# Fitting an antibody to a helical site on a DUF2132 protein

This site on a DUF2132 domain-containing protein from a Flavobacteriales bacterium poses a mixed chemical problem. Its helices display nonpolar side chains beside glutamates and lysines, so a binder must cover greasy surface while accommodating both kinds of charge. All structures and changes in binding described here come from calculation, not experiment.

Target sequence: MKRKTLVVMILELVEEYGWKELSELTRVSTFRKSPDFTTSLKYLHKTPSAKKKVEDLYFKMVTEKDSGNSIAVFSSVACEVYL

Starting antibody Fv: VH: QVQLPESGPRLVKPSETLSLTCSVSGESITSRYIFWTWIRQHPGKGLEWIGNIFYNGDTNYSPSLKTRLTISIDTSKNQFYLRLNSATAADTAVYYCARLRFTKGEDYDDVGHIDVWGQGTTVTVSS VL: DIVMTQSPLSLPVTPGEPASISCRSSQSYYDEDLKNSLDWYLQKPGQSPQLLIYLASKRASGVPDRFSGSGSGTYFTLKISRVEAEDVGVYYCMQDIFLLATFGQGTKVEIK

Predicted structure:
């Protein structure tokens, strides 16, 4: 089973939104207060509710870029397989 | 073929700043899923990770070097840089730039691995 | 944070004999995403390091099949089924956890 990872999700979210907007959209203040990958990844690993918010935003972003084409769902611990 | 030549002064005086450049060729420095990385190796010793940078300018630093360390990037020149302030003899080492790559869509996307290394450049900190 | 401990640190071998190197991670972040997070690198004399094994067991492009990796979680092994003279050098394990990379101390493999 293939997994979409937090590193890849955060990379793509930061490319799309930047740290400040990512904090606002997820309501995770860590992204604004400590805008670096290592601190953010440690926090998300320890904080399932924040991890879920990041995963939900990531899934929403990917489905919107597919222009409503519902061809895939990610599969990971918290995500479906993305086809 | 991706190549990562290092360049910069080979002799640095104590208390001065050690500065190196990595010139990325064969690939854009803005390629996704890559953290551009500095690693060093003291004489007769093992590999020590220094830090890395993502093309947007975000960095991750070794805790032991963080207070003296700046890694920066210039995407228009396809280069990234190492600055280590207040150099001492303990900073004498071979310095490598390297490519830490995360493979999207592969098994276990969480794992980055260093798949390209520079040739290394020796920097000596001495009077 | 993470300490990578290799054993042995020095490994004299006769060509044609097998070699085995272990690597233990002190990581406290157990989860499914990290259990195979280990690479092996070889630094031949006078050369830059090169990737041998990634994801604990996958051979990098061009690496001979006499090299194999195994393990998961916190304990990993690199095996060379029949050591050749060109295999001498220092072998390093490495983990990249949350974008902080940590190398083991190295295992020097040399012909005795």
């Amino acid at each position: 089973m293939k997994r979409k990872t937090l590193v890849v999700m955060i990379l793509e979210l930061v490319e799309e939104y930047g740290w400040k907007e990512l904090s606002e959209l997820t309501r995770v203040s860590t992204f604004r207060k400590s805008p670096d990958f290592t601190t953010s990844l440690k926090y998300l690993h320890k904080t399932p509710s924040a991890k879920k918010k990041v995963e939900d935003l990531y899934f929403k972003m990917v489905t919107e870029k597919d222009s409503g084409n519902s061809i895939a769902v990610f599969s990971s611990v918290a995500c479906e397989v993305y086809l | 073929q991706v190549q990562l030549p290092e360049s910069g002064p080979r002799l640095v005086k104590p208390s001065e700043t050690l500065s190196l450049t990595c010139s990325v060729s064969g690939e854009s420095i803005t390629s996704r899923y890559i953290f551009w990385t500095w690693i060093r190796q003291h004489p007769g010793k093992g590999l020590e990770w220094i830090g890395n940078i993502f093309y947007n300018g975000d960095t991750n630093y070794s805790p032991s070097l963080k207070t003296r360390l700046t890694i920066s990037i210039d995407t228009s020149k396809n280069q990234f840089y190492l600055r280590l302030n207040s150099a001492t003899a303990a900073d004498t080492a071979v310095y490598y730039c390297a490519r830490l790559r995360f493979t999207k869509g592969e098994d276990y996307d969480d794992v980055g691995h260093i798949d390209v290394w520079g040739q290394g450049t020796t920097v000596t900190v001495s009077s | 944070d993470i300490v990578m401990t290799q054993s042995p640190l020095s490994l004299p071998v006769t060509p044609g004999e097998p070699a085995s190197i272990s690597c233990r991670s002190s990581q406290s972040y157990y989860d499914e995403d990290l259990k195979n997070s280990l690479d092996w690198y070889l630094q031949k004399p006078g050369q830059s390091p090169q990737l041998l094994i990634y994801l604990a067991s996958k051979r990098a492009s061009g690496v001979p099949d006499r090299f194999s990796g195994s393990g998961s979680g916190t304990y990993f092994t690199l095996k060379i089924s029949r050591v050749e003279a060109e295999d001498v050098g220092v072998y390093y394990c490495m983990q990249d956890i949350f974008l902080l990379a940590t190398f083991g101390q190295g295992t020097k493999v040399e012909i005795k």

HC and LC denote the antibody's heavy and light chains, numbered sequentially along each chain. Initially, HC CDR-H1 and CDR-H2 face target Leu11, Glu12, Glu15, Trp19 and Phe37, while CDR-H3 lies along target Thr5 to Val8. The LC mainly meets the helix running from target Phe37 to His45. Each step mutates the incumbent, the best design so far, and is discarded unless it replaces it.

## The heavy-chain loops

Step 1, HC p.Phe35Ile, is predicted to bind more weakly. The CDR-H1 phenylalanine rests against target Leu11 and Phe37, whereas isoleucine makes no lasting contact. It is still nonpolar, but probably too short to reach this patch.

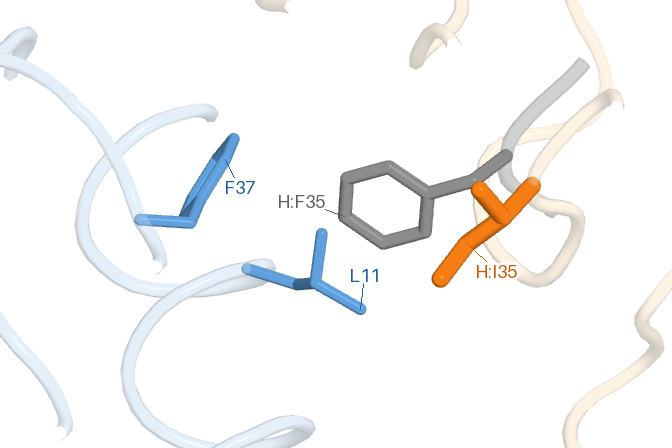
HC p.Phe35Ile beside target Leu11 and Phe37, with the old side chain gray, the new one orange and target residues blue. Each close-up shows one of several predicted models, with close polar atoms joined by dashes; the description keeps to bonds found in a majority of the models.

Step 2, HC p.Asp110Gly, is predicted to be neutral. The CDR-H3 aspartate touches target Thr5 and hydrogen-bonds to the Leu6 backbone; glycine instead bonds to Thr5 through its own backbone. HC Lys104 loses target Val8 and its salt bridge to Glu12, while HC Asp109 gains a bridge to target Lys4. These exchanges may cancel, and the incumbent stays.

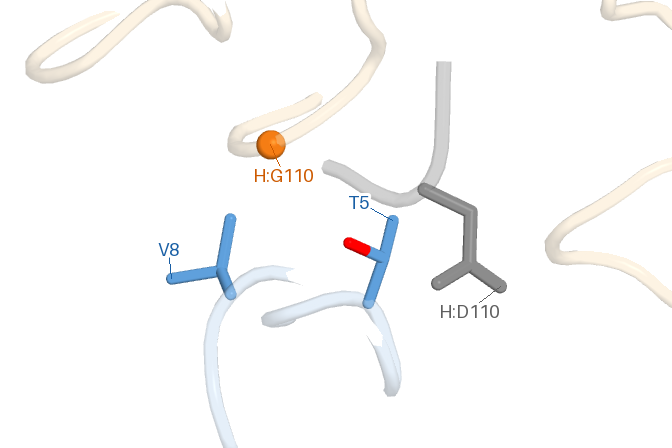
HC p.Asp110Gly with target Thr5 and Val8, the old binder laid onto the new pose.

The calculation disfavors step 3, HC p.Arg32Tyr. In CDR-H1, arginine forms salt bridges with target Glu12 and Glu15. Tyrosine still leans on Glu12 but has no charge to offer either carboxylate, which probably explains the loss.

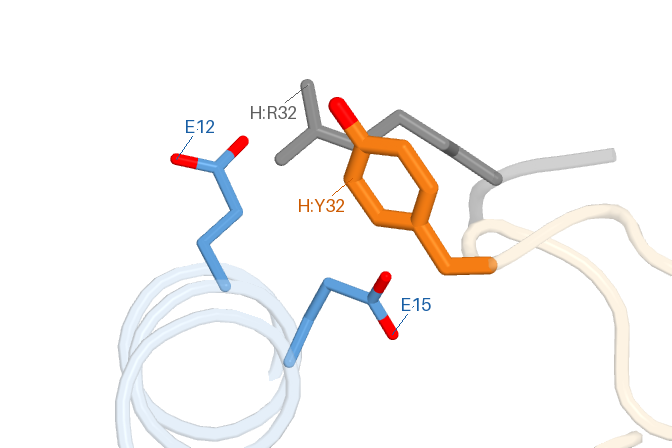
HC p.Arg32Tyr with target Glu12 and Glu15.

Step 4 combines HC p.Tyr55Phe, p.Asp58Gln and p.Gly105Ala, and is predicted to be deleterious. In CDR-H2, removing the hydroxyl at 55 ends the hydrogen bond and contact with target Glu15. The longer glutamine at 58 keeps target Phe37 but gives up the hydrogen bond and contact with Trp19. Position 105 stays clear of the target. Either lost bond could matter, but their effects cannot be separated.

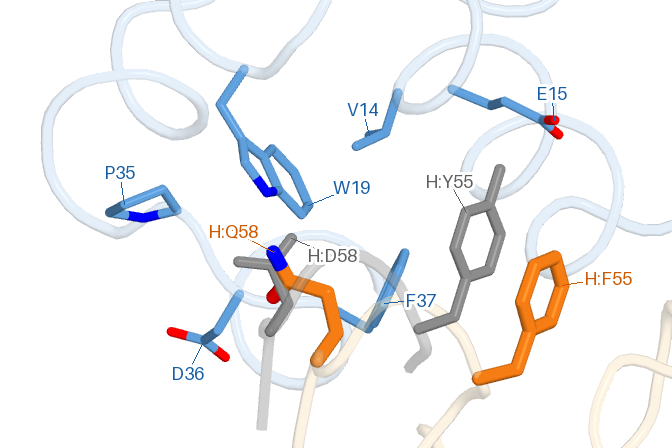
HC p.Asp58Gln and p.Tyr55Phe with target Glu15, Trp19 and Phe37 among the surrounding residues.

With step 5, HC p.Phe102Asn, the design is predicted to bind more weakly. Both side chains touch target Val7 from CDR-H3, so the contacts alone say little. A small polar amide is plausibly a poorer cover for valine than a phenyl ring.

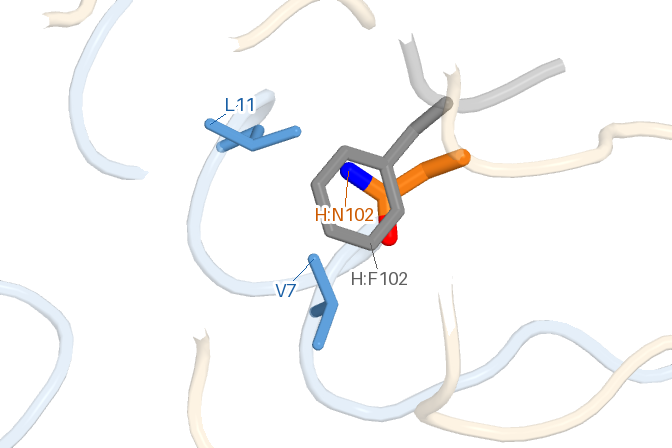
HC p.Phe102Asn near target Val7 and Leu11.

## CDR-L3 and its heavy-chain neighbors

Step 6, LC p.Phe98Lys, is strongly disfavored by the calculation. This CDR-L3 phenylalanine lies across target Thr38, Leu41, Lys42 and His45, and its backbone hydrogen-bonds to Thr38. With lysine, the complex cannot be placed reliably. Losing a broad ring while bringing positive charge toward target Lys42 is a likely cause.

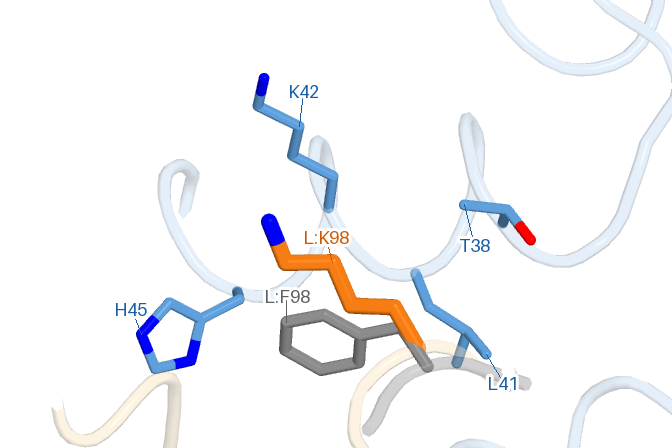
LC p.Phe98Lys with target Thr38, Leu41, Lys42 and His45.

For step 7, HC p.Tyr33Ile, p.Phe102Tyr and p.Gly105Leu together, predicted binding is much weaker. HC Tyr33 in CDR-H1 touches and hydrogen-bonds to target Glu12. The binder now shifts, with isoleucine meeting target Tyr82 instead and Leu105 grazing target Leu83, though Tyr102 keeps target Val7. HC Arg32 and Lys104 also lose contacts with Glu12. Loosening the hold on this glutamate may be costly, but no single mutation can be blamed.

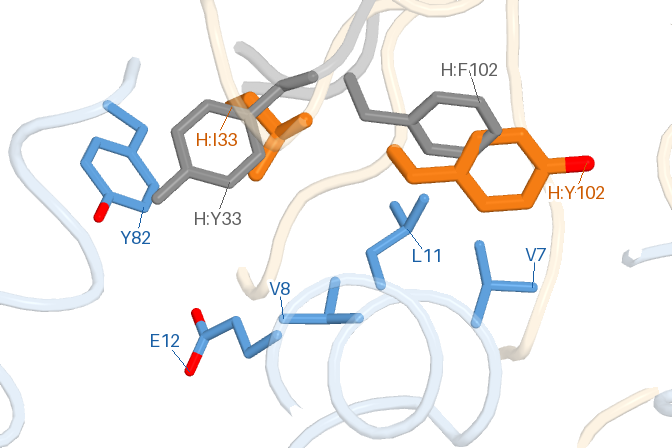
HC p.Tyr33Ile and p.Phe102Tyr with target Val7, Val8, Leu11, Glu12 and Tyr82.

Step 8 joins HC p.Phe102His and p.Tyr108Val with LC p.Leu99Asp, and is predicted to be highly deleterious. LC Leu99 sits against target Phe37 and Leu41; in a shifted pose, aspartate touches target Thr38 and forms a salt bridge with Lys42. HC His102 retains target Val7, and position 108 moves from skimming target Thr5 to touching Arg3. HC Phe35 loses target Leu11 and Phe37. The new charge pairing apparently cannot repay the lost nonpolar contact, although the mutations' shares are unknown.

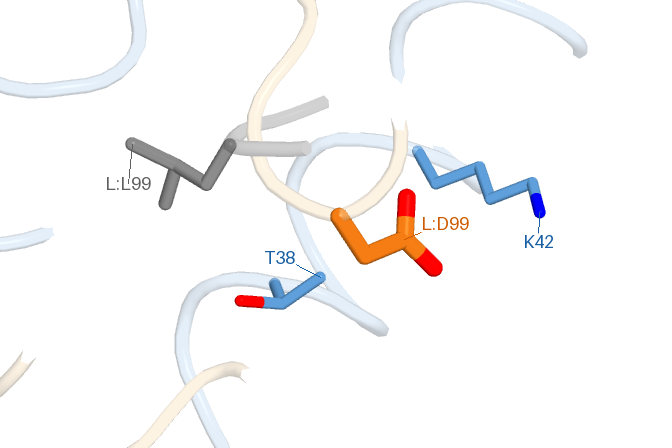
LC p.Leu99Asp with target Thr38 and Lys42, the old binder laid onto the new pose.

## Around target Leu11 and Phe37

Step 9, HC p.Phe35Glu, is predicted to bind far more weakly. The ring's contacts with target Leu11 and Phe37 give way to a model with no dependable binding arrangement. A carboxylate would probably have to shed water here without finding a polar partner.

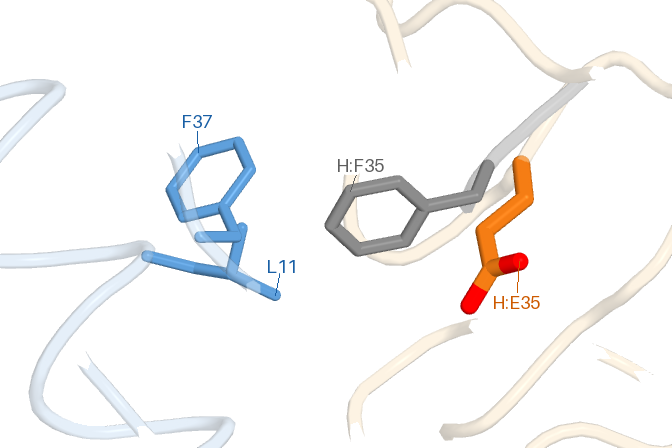
HC p.Phe35Glu with target Leu11 and Phe37.

Step 10, HC p.Phe54Tyr, is predicted to bind more tightly and becomes the incumbent. The CDR-H2 phenylalanine touches target Leu11 and Phe37. Tyrosine keeps Leu11 and trades Phe37 for contact and a hydrogen bond with target Glu15. It seems to suit this border between nonpolar and acidic surface, where both ring and hydroxyl find partners.

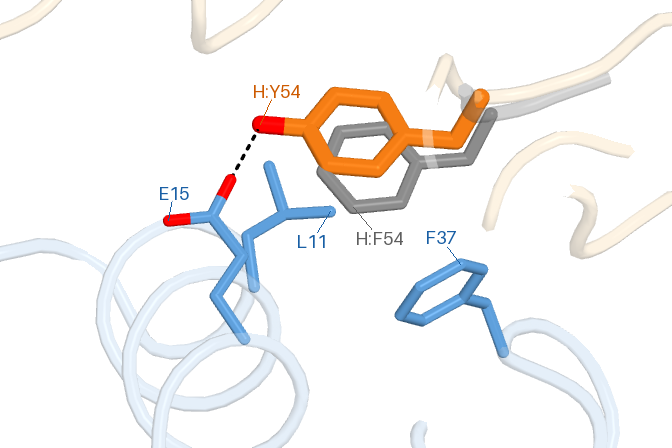
HC p.Phe54Tyr with target Leu11, Glu15 and Phe37.

The calculation strongly disfavors step 11, HC p.Phe35Tyr. Unlike phenylalanine, tyrosine only brushes target Leu11 and Phe37, and HC Asp58 loses its hydrogen bond to target Trp19. Salt bridges gained with target Lys2 and Arg3 do not compensate. The hydroxyl may lack both room and a partner here; with isoleucine and glutamate, this suggests a position selective for shape as well as nonpolar character.

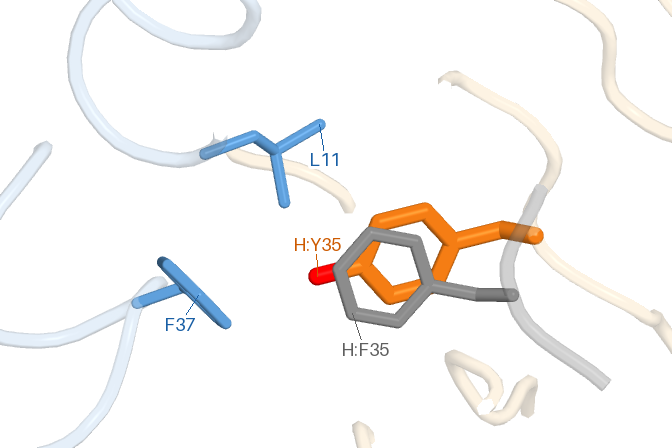
HC p.Phe35Tyr with target Leu11 and Phe37.

Step 12, HC p.Phe102Pro, is predicted to be deleterious. Proline gives up the ring's contact with target Val7 and finds no replacement. Its short reach is a likely cause, and it may also constrain CDR-H3.

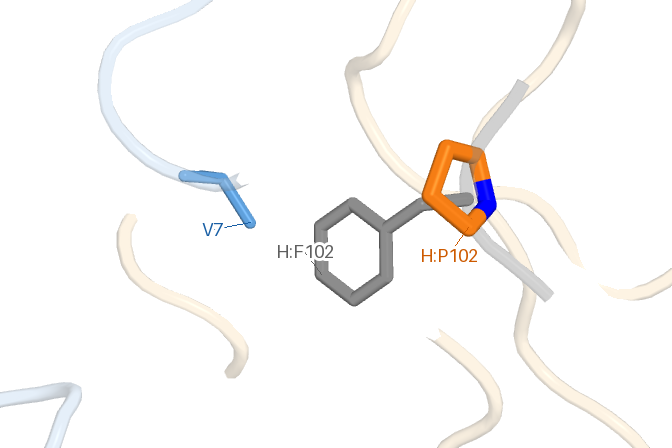
HC p.Phe102Pro with target Val7.

Weaker binding is predicted for step 13, LC p.Leu99Ala. Leucine reaches target Phe37, whereas alanine only grazes Thr38. This isolated change suggests that the position needs nonpolar bulk, consistent with step 8.

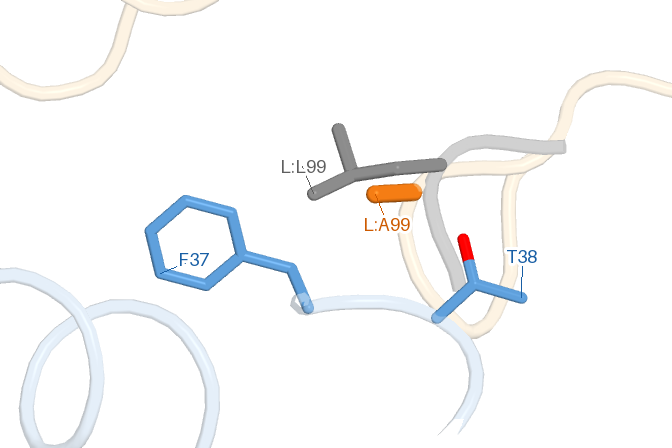
LC p.Leu99Ala with target Phe37 and Thr38.

## Target Glu12, Glu15 and their surroundings

Step 14, comprising HC p.Arg32Ala, p.Tyr33Phe and p.Asp109Ser, is disfavored by the calculation. Alanine loses arginine's salt bridge to target Glu15. Phenylalanine keeps target Val8 and Glu12 and adds Leu11, but cannot hydrogen-bond to Glu12. Serine skims target Thr5, where aspartate had no stable contact. The lost bonds to the glutamates are the likeliest explanation, as in step 3, though none is isolated here.

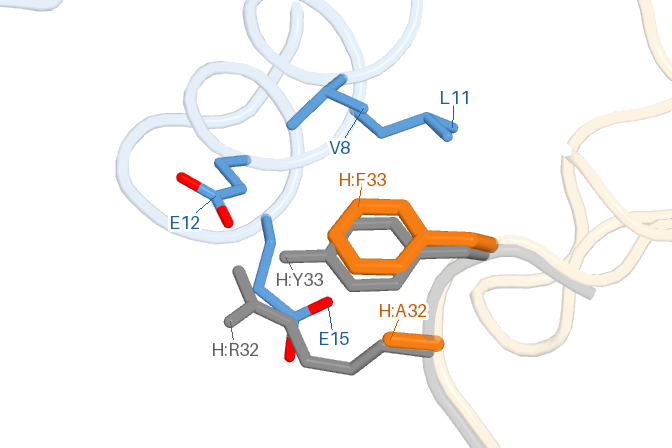
HC p.Tyr33Phe and p.Arg32Ala with target Val8, Leu11, Glu12 and Glu15.

Step 15, HC p.Tyr55Lys, is predicted to be beneficial and replaces the incumbent. Tyrosine's hydrogen bond to target Glu15 becomes a salt bridge, while HC Tyr54 loses its own bond to that residue. A flexible cation appears worth the exchange. The phenylalanine of step 4 could offer neither interaction.

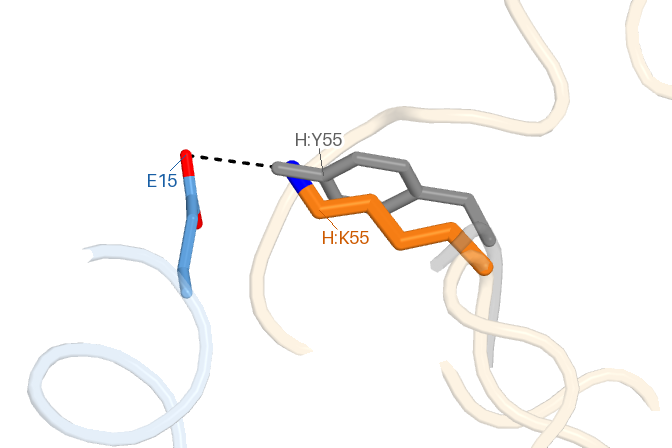
HC p.Tyr55Lys with target Glu15.

Step 16 brings together HC p.Asp58Asn, p.Thr103Leu and p.Lys104Tyr; it is favored by the calculation and carried forward. Asparagine preserves aspartate's hydrogen bond to target Trp19 and contact with Phe37, adding closer contact with Trp19 and a bond to the target Pro35 backbone. Its amide can donate as well as accept, at a shorter reach than the glutamine of step 4. In CDR-H3, Leu103 and Tyr104 only brush target Val8; threonine had no stable contact, and lysine's salt bridge to target Glu12 is lost. Asparagine offers the most visible explanation, but the gain belongs to the combination.

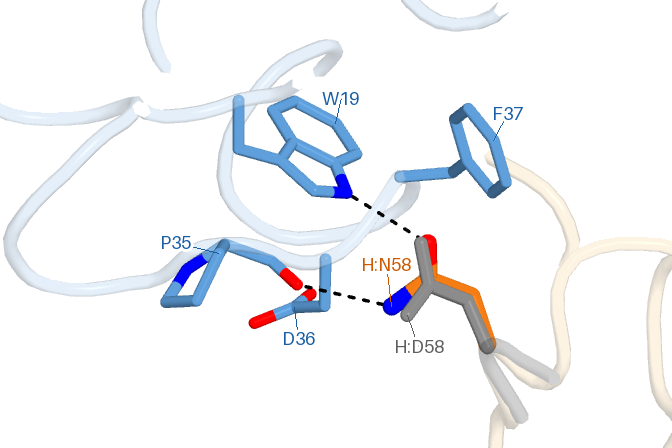
HC p.Asp58Asn with target Trp19, Pro35, Asp36 and Phe37.

## The resulting interface

The best design overall comes from step 16 and carries HC p.Phe54Tyr, p.Tyr55Lys, p.Asp58Asn, p.Thr103Leu and p.Lys104Tyr, with the LC unchanged. It is predicted to bind much more tightly than the start, and its interface is modelled with confidence.

Final sequence: VH: QVQLPESGPRLVKPSETLSLTCSVSGESITSRYIFWTWIRQHPGKGLEWIGNIYKNGNTNYSPSLKTRLTISIDTSKNQFYLRLNSATAADTAVYYCARLRFLYGEDYDDVGHIDVWGQGTTVTVSS VL: DIVMTQSPLSLPVTPGEPASISCRSSQSYYDEDLKNSLDWYLQKPGQSPQLLIYLASKRASGVPDRFSGSGSGTYFTLKISRVEAEDVGVYYCMQDIFLLATFGQGTKVEIK

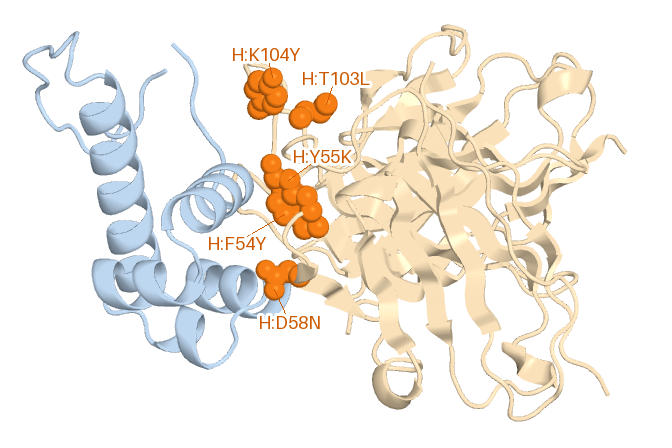
The whole final complex, with the target pale blue, the binder pale orange and side chains that differ from the start as orange spheres.

## What this target wants

The predictions favor well-fitted nonpolar side chains on the target's greasy surfaces: HC Phe35 against Leu11 and Phe37, HC Phe102 against Val7, LC Leu99 against Phe37 and Leu41, and LC Phe98 across Leu41, Lys42 and His45.

Around these, they favor cations and hydrogen-bond donors for target Glu12 and Glu15, supplied by HC Arg32, Lys55 and probably Tyr33, with tyrosine at HC 54 on the border. Asparagine at HC 58 appears to suit target Trp19 and the Pro35 backbone, although it is tested only in combination. HC 110 tolerates glycine, and the salt bridge from HC 104 seems dispensable.

The calculations argue against shortening or charging the nonpolar anchors, adding a hydroxyl at HC 35, removing the charge at HC 32, or trading nonpolar contact for a peripheral salt bridge.